The target is ribonuclease VapC26 from Mycobacterium tuberculosis.

Target sequence: MIIDTSALLAYFDAAEPDHAAVSECIDSSADALVVSPYVVAELDYLVATRVGVDAELAVLRELAGGAWELANCGAAEIEQAARIVTKYQDQRIGIADAANVVLADRYRTRTILTLDRRHFSALRPIGGGRFTVIP

Starting nanobody, numbered sequentially: QWQLVESGGGLVQAGGSLRLSCTASGRTVRGLSIGWYRQTAGNEREWVAFISYDDSIYYADSVKGRFTISRDNAKNTVYLQMNSLKPEDTAVYYCARVLPFYVSPNNPAYWGQGTPVTVSS

A model of the two together, with the target as the first chain:
């Protein structure tokens, strides 16, 4: 499954209303837990600014611990993401959302774990069809 | 499914030793913050020992010098070595993960079923 920033924020914080639902999705999954470098950077910024450096370091150490599929995005993935941004200009999506669409195709999955359901309901897989947006 | 499972509890004479194990399945303990807690009848769970995401180690005053926490990533296990056991150490022992946002032994999550420890006089 492709995991968005909002889901990781809820996963790492027991006080989040959606923590239990997101945790069930992650902890019961047999699939690769795909996290883009843009999601890592966005998560790092939000954790550091909202909670503090100790929480930021704990999150980074967990992401590095081997339970997560940390995807690479090189020039080819950025070019594909730019085409996705162009296709969805009216929705003003960014590199993180666009890269998740590219990685869904690369990892042959349509499952997106996000709390921004409305946002991802408007996006389509590269090969057509619809995303399965969870929780 | 990701789980923490405690084992190694039992009956032991005062002054004796036990080693408790907290084994993860489905995910690695590497880079996690893990704590040991205990509960006596009629009381809330109390913190005993903590190993942070960076392997920094902390103990409650009541066990300092007698208990040792350690992590073995190859066995996916966090240990609690309990030496010089006293009757007041009698409790059900739990391990729990501490989530990254509030890295403190005061904020445990994902409790196991527990392993009972009885220290007889």
């Amino acid at each position: 499954m492709i995991i968005d920033t909002s889901a990781l924020l809820a996963y790492f914080d027991a006080a989040e209303p959606d923590h239990a639902a997101v945790s069930e999705c992650i902890d019961s999954s047999a699939d690769a837990l795909v996290v883009s470098p843009y999601v890592v950077a966005e998560l790092d910024y939000l954790v550091a600014t909202r909670v503090g450096v100790d929480a930021e370091l704990a999150v980074l150490r967990e992401l590095a611990g081997g339970a997560w599929e940390l995807a690479n995005c090189g020039a080819a993935e950025i070019e594909q993401a730019a085409r996705i941004v162009t296709k969805y200009q009216d929705q003003r999506i960014g590199i993180a959302d666009a890269a998740n669409v590219v990685l869904a195709d690369r990892y042959r999955t349509r499952t997106i774990l996000t709390l921004d359901r409305r946002h991802f309901s408007a996006l389509r897989p590269i090969g057509g069809g619809r995303f399965t947006v969870i929780p | 499914q990701w789980q923490l499972v405690e084992s190694g509890g039992g009956l032991v004479q005062a002054g004796g030793s036990l080693r408790l194990s907290c084994t993860a399945s489905g995910r690695t303990v590497r880079g996690l913050s893990i704590g040991w807690y205990r509960q006596t009848a009629g009381n809330e769970r109390e913190w005993v020992a903590f190993i942070s995401y960076d392997d920094s180690i902390y103990y409650a005053d009541s066990v300092k010098g007698r208990f040792t926490i350690s992590r073995d990533n190859a066995k996916n296990t966090v240990y609690l070595q309990m030496n010089s056991l006293k009757p007041e150490d009698t409790a059900v022992y739990y391990c729990a993960r501490v989530l990254p946002f509030y890295v403190s032994p005061n904020n445990p999550a994902y409790w196991g079923q527990g392993t009972p420890v009885t220290v007889s006089s």

All structures and binding outcomes here are computed predictions, not assay results.

## Candidate 1: L32Y, P100T

The binder's Leu32 in CDR1 rests against target Glu62, and its Pro100 in CDR3 against target Phe12, Ala58 and Val59. With L32Y and P100T, predicted affinity worsens sharply, and no reliable binding mode emerges. A bulky tyrosine or a polar threonine may fit these sites poorly. The starting design remains the current lead.

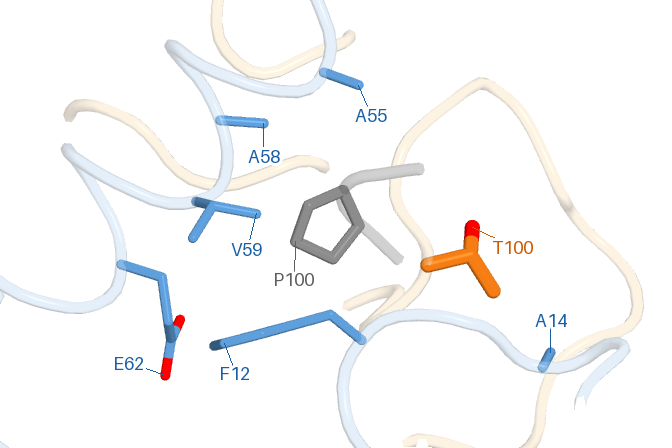
P100T, with the old side chain gray, the new one orange, and target residues including Phe12, Ala58 and Val59 blue. Dashes in these pictures mark polar contacts in a single prediction; some don't hold up in repeat predictions, and the text doesn't count them.

## Candidate 2: V29I, Y102H, A109D

The binder's Val29 and Ala109 have no lasting target contact, while Tyr102 grazes target Asp13. The computed verdict is roughly neutral for binding, so the lead stays. Ile29 and His102 make no stable contact and Asp109 only brushes target His19, which may explain the indifference.

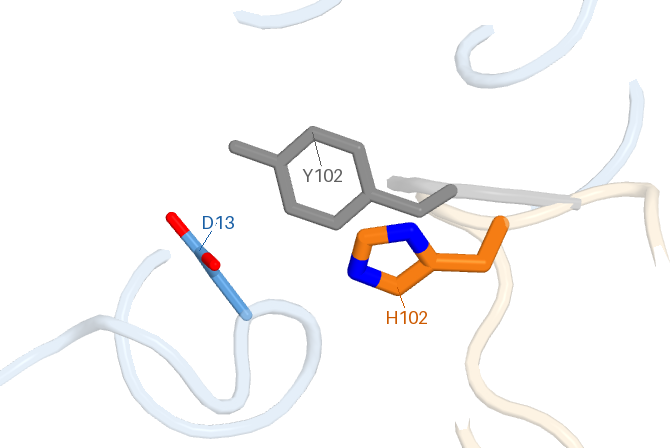
Y102H beside target Asp13.

## Candidate 3: S52A, Y102H, A109D

Y102H and A109D return with S52A, at a CDR2 position without regular target contact. Modelling suggests essentially unchanged binding, and the changes are dropped. His102 now hydrogen-bonds to target Asp13, but binder Arg97 loses its salt bridge to target Glu62, so gains and losses may cancel.

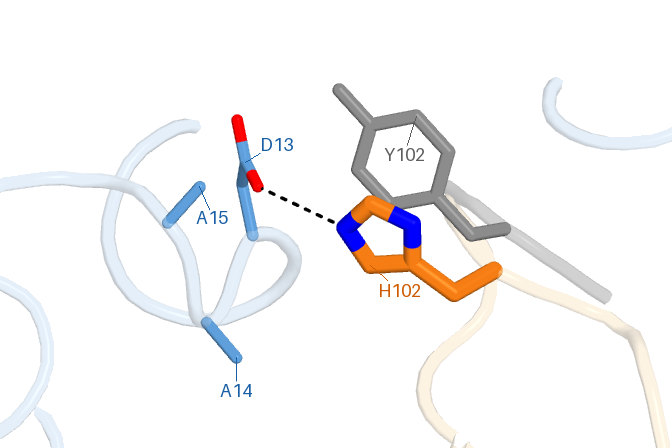
Y102H near target Asp13, Ala14 and Ala15.

## Candidate 4: L32I, L99N, F101L, V103T

Alongside Leu32, this alters three CDR3 residues. Leu99 lies on target Ala14, Phe101 sits among target Leu9, Phe12, Asp13, Val47 and Val51, and Val103 skims target Asp54 and Ala58. Predicted affinity falls steeply, with no dependable complex. Trimming so much hydrophobic surface could be responsible, though no single change is isolated.

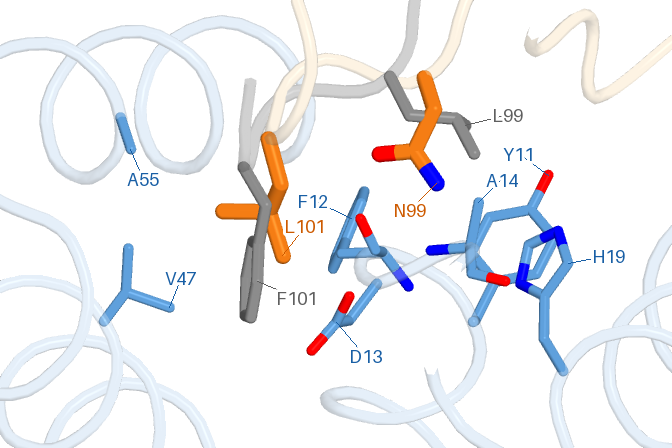
F101L and L99N near target Phe12, Ala14 and Val47.

## Candidate 5: T28P, F101L

F101L is now paired with T28P in CDR1, where threonine only brushes target Gly65 and Ala67. The computed verdict is stabilizing for binding, and this becomes the current lead.

Pro28 settles against target Gly65, Gly66 and Ala67. Leu101 keeps target Phe12, Asp13 and Val51 and adds a backbone hydrogen bond with Phe12. Proline may stiffen CDR1 against the glycine-rich target loop while leucine preserves hydrophobic packing, but the credit cannot be divided.

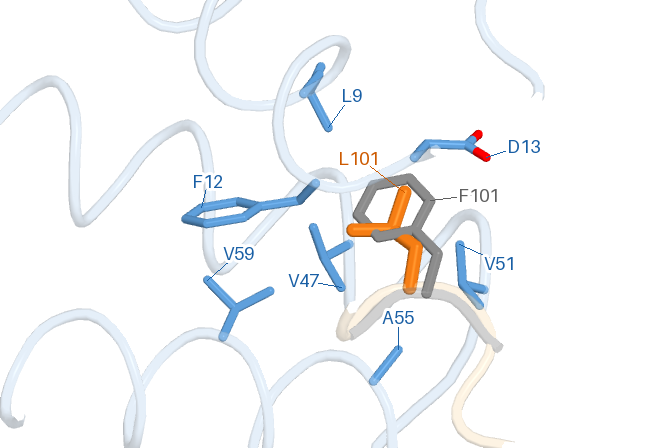
F101L among target Leu9, Phe12, Asp13, Val47 and Val51.

## Candidate 6: P28T, L101I

P28T removes the proline from the target's glycine loop, and L101I replaces the leucine beside target Phe12. Modelling suggests far poorer binding. Thr28 loses target Ala67, and binder Trp2 loses its backbone hydrogen bond with target Asp27. Ile101 keeps leucine's partners and adds target Val47, so contacts explain the drop only partly. Its β-branching may strain CDR3.

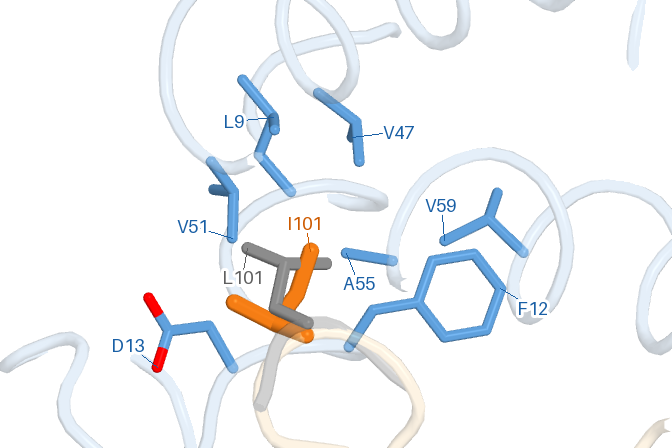
L101I among target Phe12, Asp13, Val47 and Val51.

## Candidate 7: P28T, Y102H, S104T, N107S

P28T comes with changes at Tyr102, which touches target Asp13 and Val51 in the lead, and at Ser104 and Asn107, which lack stable contacts. Predicted affinity worsens greatly, and the binder finds no convincing placement. Losing both the proline and the tyrosine packing is a plausible cause.

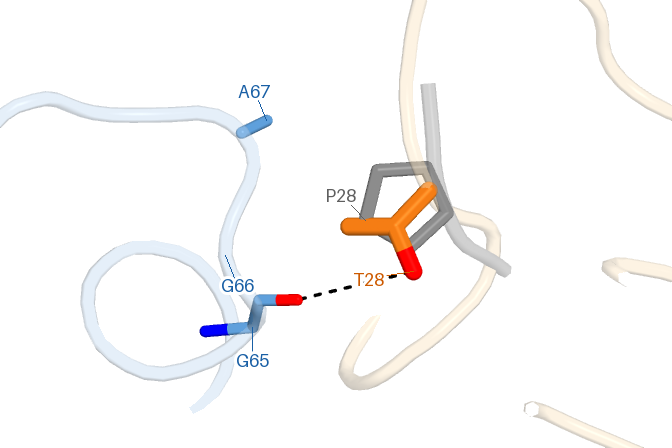
P28T beside target Gly65, Gly66 and Ala67.

## Candidate 8: L32I, L99N

The lead's Leu32 meets target Glu62, and its Leu99 covers target Phe12 and Ala14. The computed verdict is strongly destabilizing for binding. Ile32 keeps its partner, but Asn99 loses target Phe12, and binder Pro100 slips off target Ala58 and Val59. A polar amide is probably a poor substitute beside an aromatic ring, though L32I may contribute.

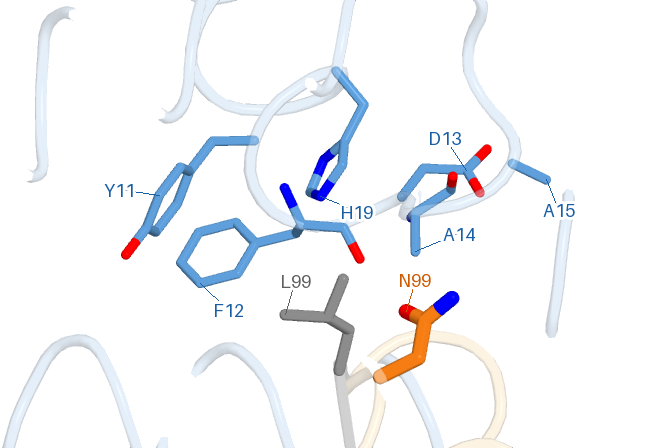
L99N near target Phe12, Ala14 and His19.

## Candidate 9: G31D, R97N

The binder's Gly31 lies just within reach of target Ala58, Arg61 and Glu62, and its Arg97 forms a salt bridge with that glutamate. Modelling suggests much poorer binding, without a credible bound arrangement. Adding an acid while removing a positive charge near target Glu62 probably creates repulsion. The lost bridge alone seems insufficient, since candidate 3 tolerates its absence.

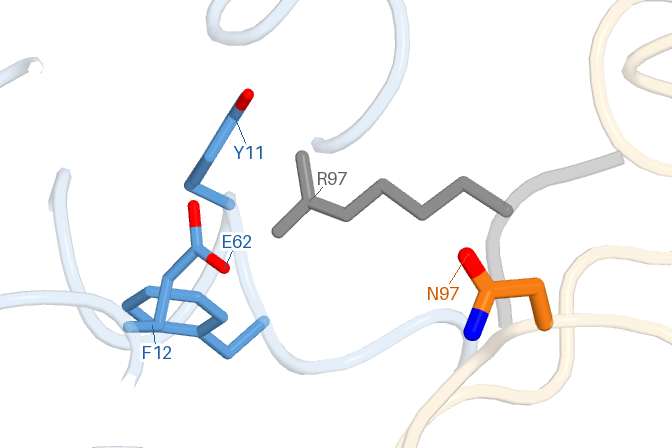
R97N near target Tyr11, Phe12 and Glu62.

## Candidate 10: P28T, P100A

Two binder prolines are replaced: Pro28 on the target's glycine loop, and Pro100 on target Phe12, Ala58 and Val59. Predicted affinity worsens. Both replacements keep the same partners, so contacts do not explain this. Looser binder loops might.

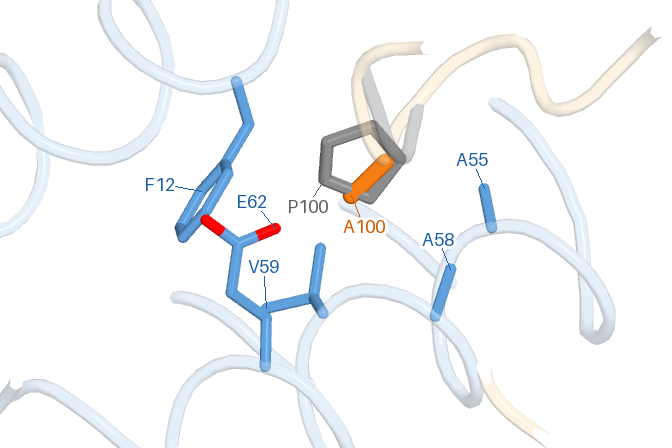
P100A against target Phe12, Ala58 and Val59.

## Candidate 11: P28Y, P100K

The same prolines give way to larger residues, tyrosine and lysine. The computed verdict is heavily destabilizing, and no trustworthy complex forms. Lysine would bring charge into a hydrophobic site, and tyrosine may crowd the target loop.

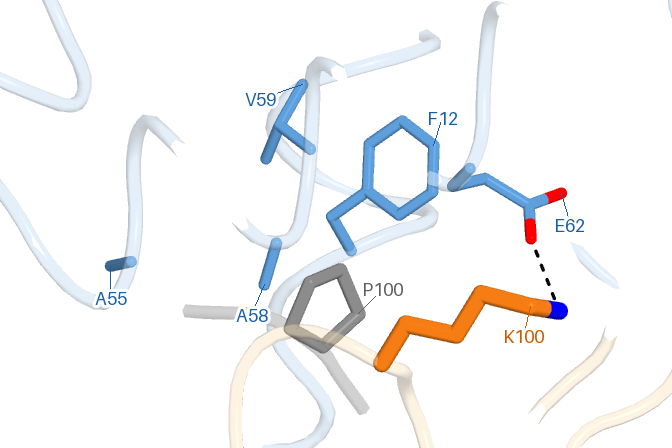
P100K near target Phe12, Ala58, Val59 and Glu62.

## Candidate 12: V98I, S104T, A109D

None of these CDR3 positions consistently touches the target in the lead, still candidate 5. Modelling suggests slightly better binding, and all three changes carry forward. Asp109 hydrogen-bonds to target His19, which binder Leu99 now also reaches, while Ile98 and Thr104 remain without firm contacts. The new bond may help, but A109D also appears in two neutral candidates.

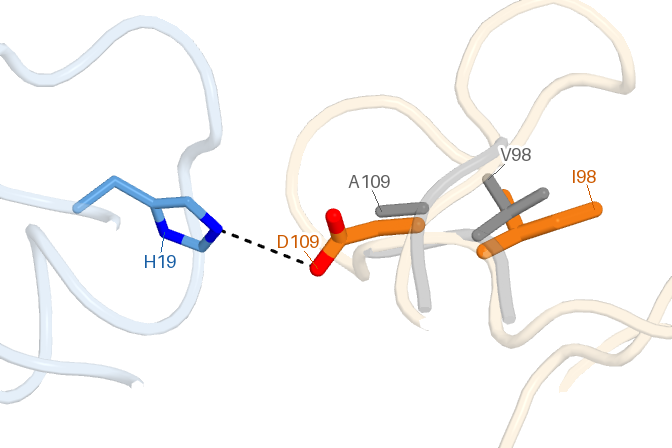
A109D and V98I, with target His19.

## Candidate 13: G31K, P100L

G31K adds a long side chain where glycine grazes target Ala58, Arg61 and Glu62, and P100L replaces the ring on target Phe12, Ala58 and Val59. Predicted affinity drops sharply, leaving no well-defined binding mode. Both positions may have little room against this target helix, even for a hydrophobic leucine.

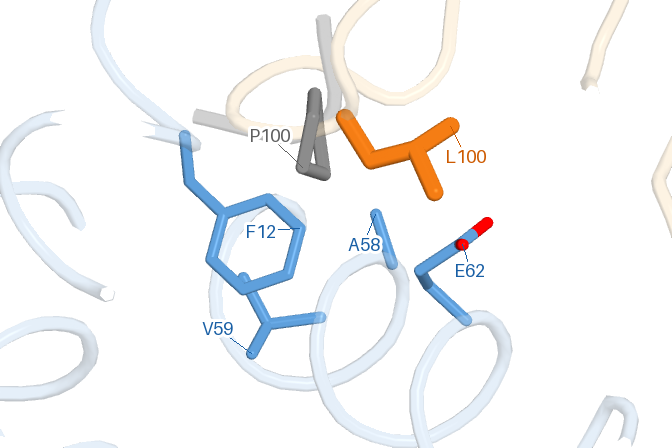
P100L near target Phe12, Ala58 and Val59.

## Candidate 14: V29I, I57T, V103L, N106E

Of these binder residues, only Val103 reaches the target, lightly, at Ala58. The computed verdict is mildly stabilizing, making this the current lead. Leu103 lies against target Asp54 and Ala58, while the other three form no lasting contacts. Leucine's longer reach is the likeliest explanation, although it is not tested alone.

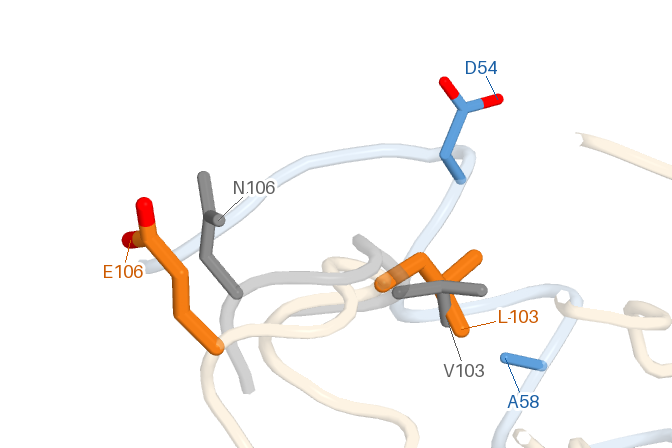
V103L and N106E, with target Asp54 and Ala58.

## Candidate 15: P28L, R30K, P100A

The binder's Pro28 spans target Gly65 to Ala67, Arg30 touches target Gly65, and Pro100 occupies its hydrophobic site. Modelling suggests far poorer binding. Leu28 retains only target Gly66, Lys30 and Ala100 keep their partners, and binder Arg97 switches its salt bridge from target Glu62 to Asp27. Without the prolines, the loops may sit differently.

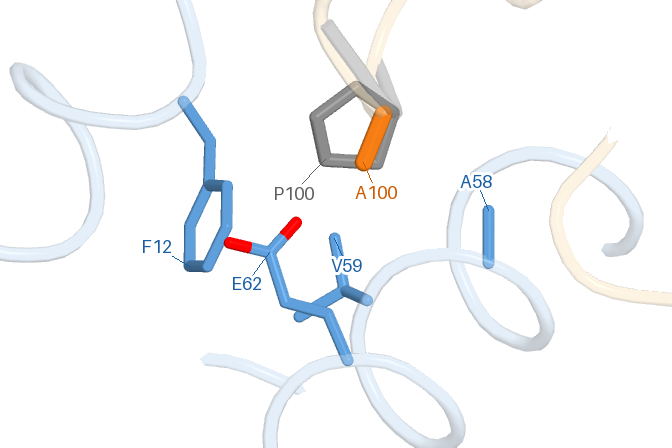
P100A near target Phe12, Ala58, Val59 and Glu62.

## Candidate 16: L101F, Y102R, L103V

The lead's Leu101 contacts target Phe12, Asp13, Val47 and Val51, Tyr102 rests on target Asp13, and Leu103 meets target Asp54 and Ala58. Predicted affinity worsens slightly, so the lead stays. Phe101 adds target Val59, but Arg102 makes no stable contact despite the nearby acid, and Val103 merely grazes target Ala58. Reduced packing at 102 and 103 may account for the dip.

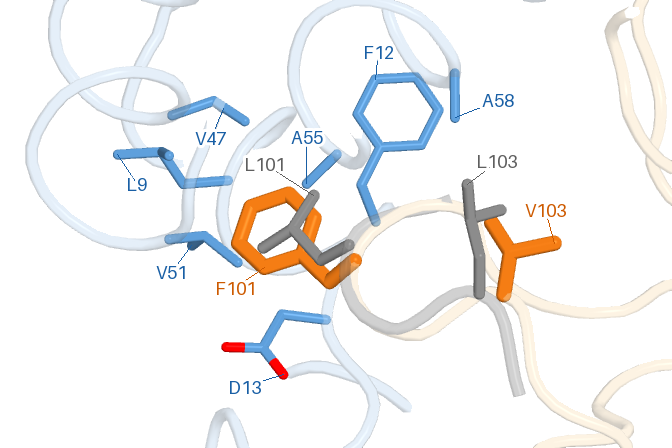
L101F and L103V near target Phe12, Val47, Val51 and Ala58.

## What the predictions favor

The best design is candidate 14, carrying T28P, V29I, I57T, V98I, F101L, V103L, S104T, N106E and A109D. It is predicted to bind far better than the start, with moderate confidence in its interface.

Final sequence: QWQLVESGGGLVQAGGSLRLSCTASGRPIRGLSIGWYRQTAGNEREWVAFISYDDSTYYADSVKGRFTISRDNAKNTVYLQMNSLKPEDTAVYYCARILPLYLTPENPDYWGQGTPVTVSS

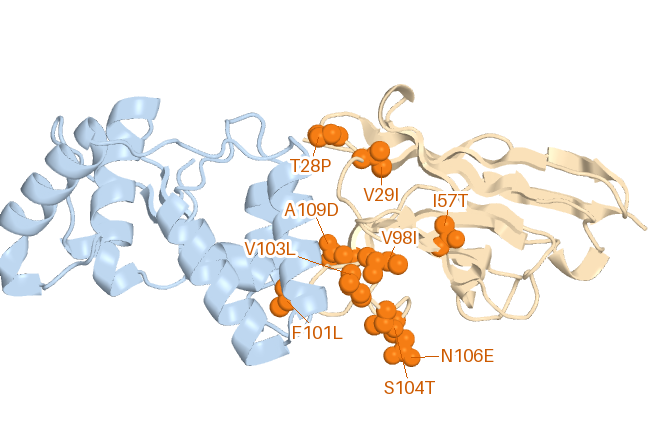
The final complex, with the target pale blue, the binder pale orange and side chains that differ from the start as orange spheres.

The predictions favor a hydrophobic CDR3 stretch over target Phe12, Val47, Val51, Ala58 and Val59: leucine at 99, proline at 100, leucine at 101 (phenylalanine seems tolerated) and probably leucine at 103. In CDR1 they favor Pro28 against the target's glycine loop, with Gly31 and Leu32 kept near target Glu62, the partner of binder Arg97. Binder Trp2 and Arg27 engage target Asp27, and binder Tyr53 lies on target Leu57, Ala58 and Arg61, but these positions are never varied. Binder Asp109 is uncertain, since it ends up near the like charge of target Asp27.

The predictions disfavor replacing either proline, putting charged side chains at 31, and using asparagine at 97 or 99, isoleucine at 32 or 101, or tyrosine at 32. Every candidate combines changes, so each of these preferences is an inference.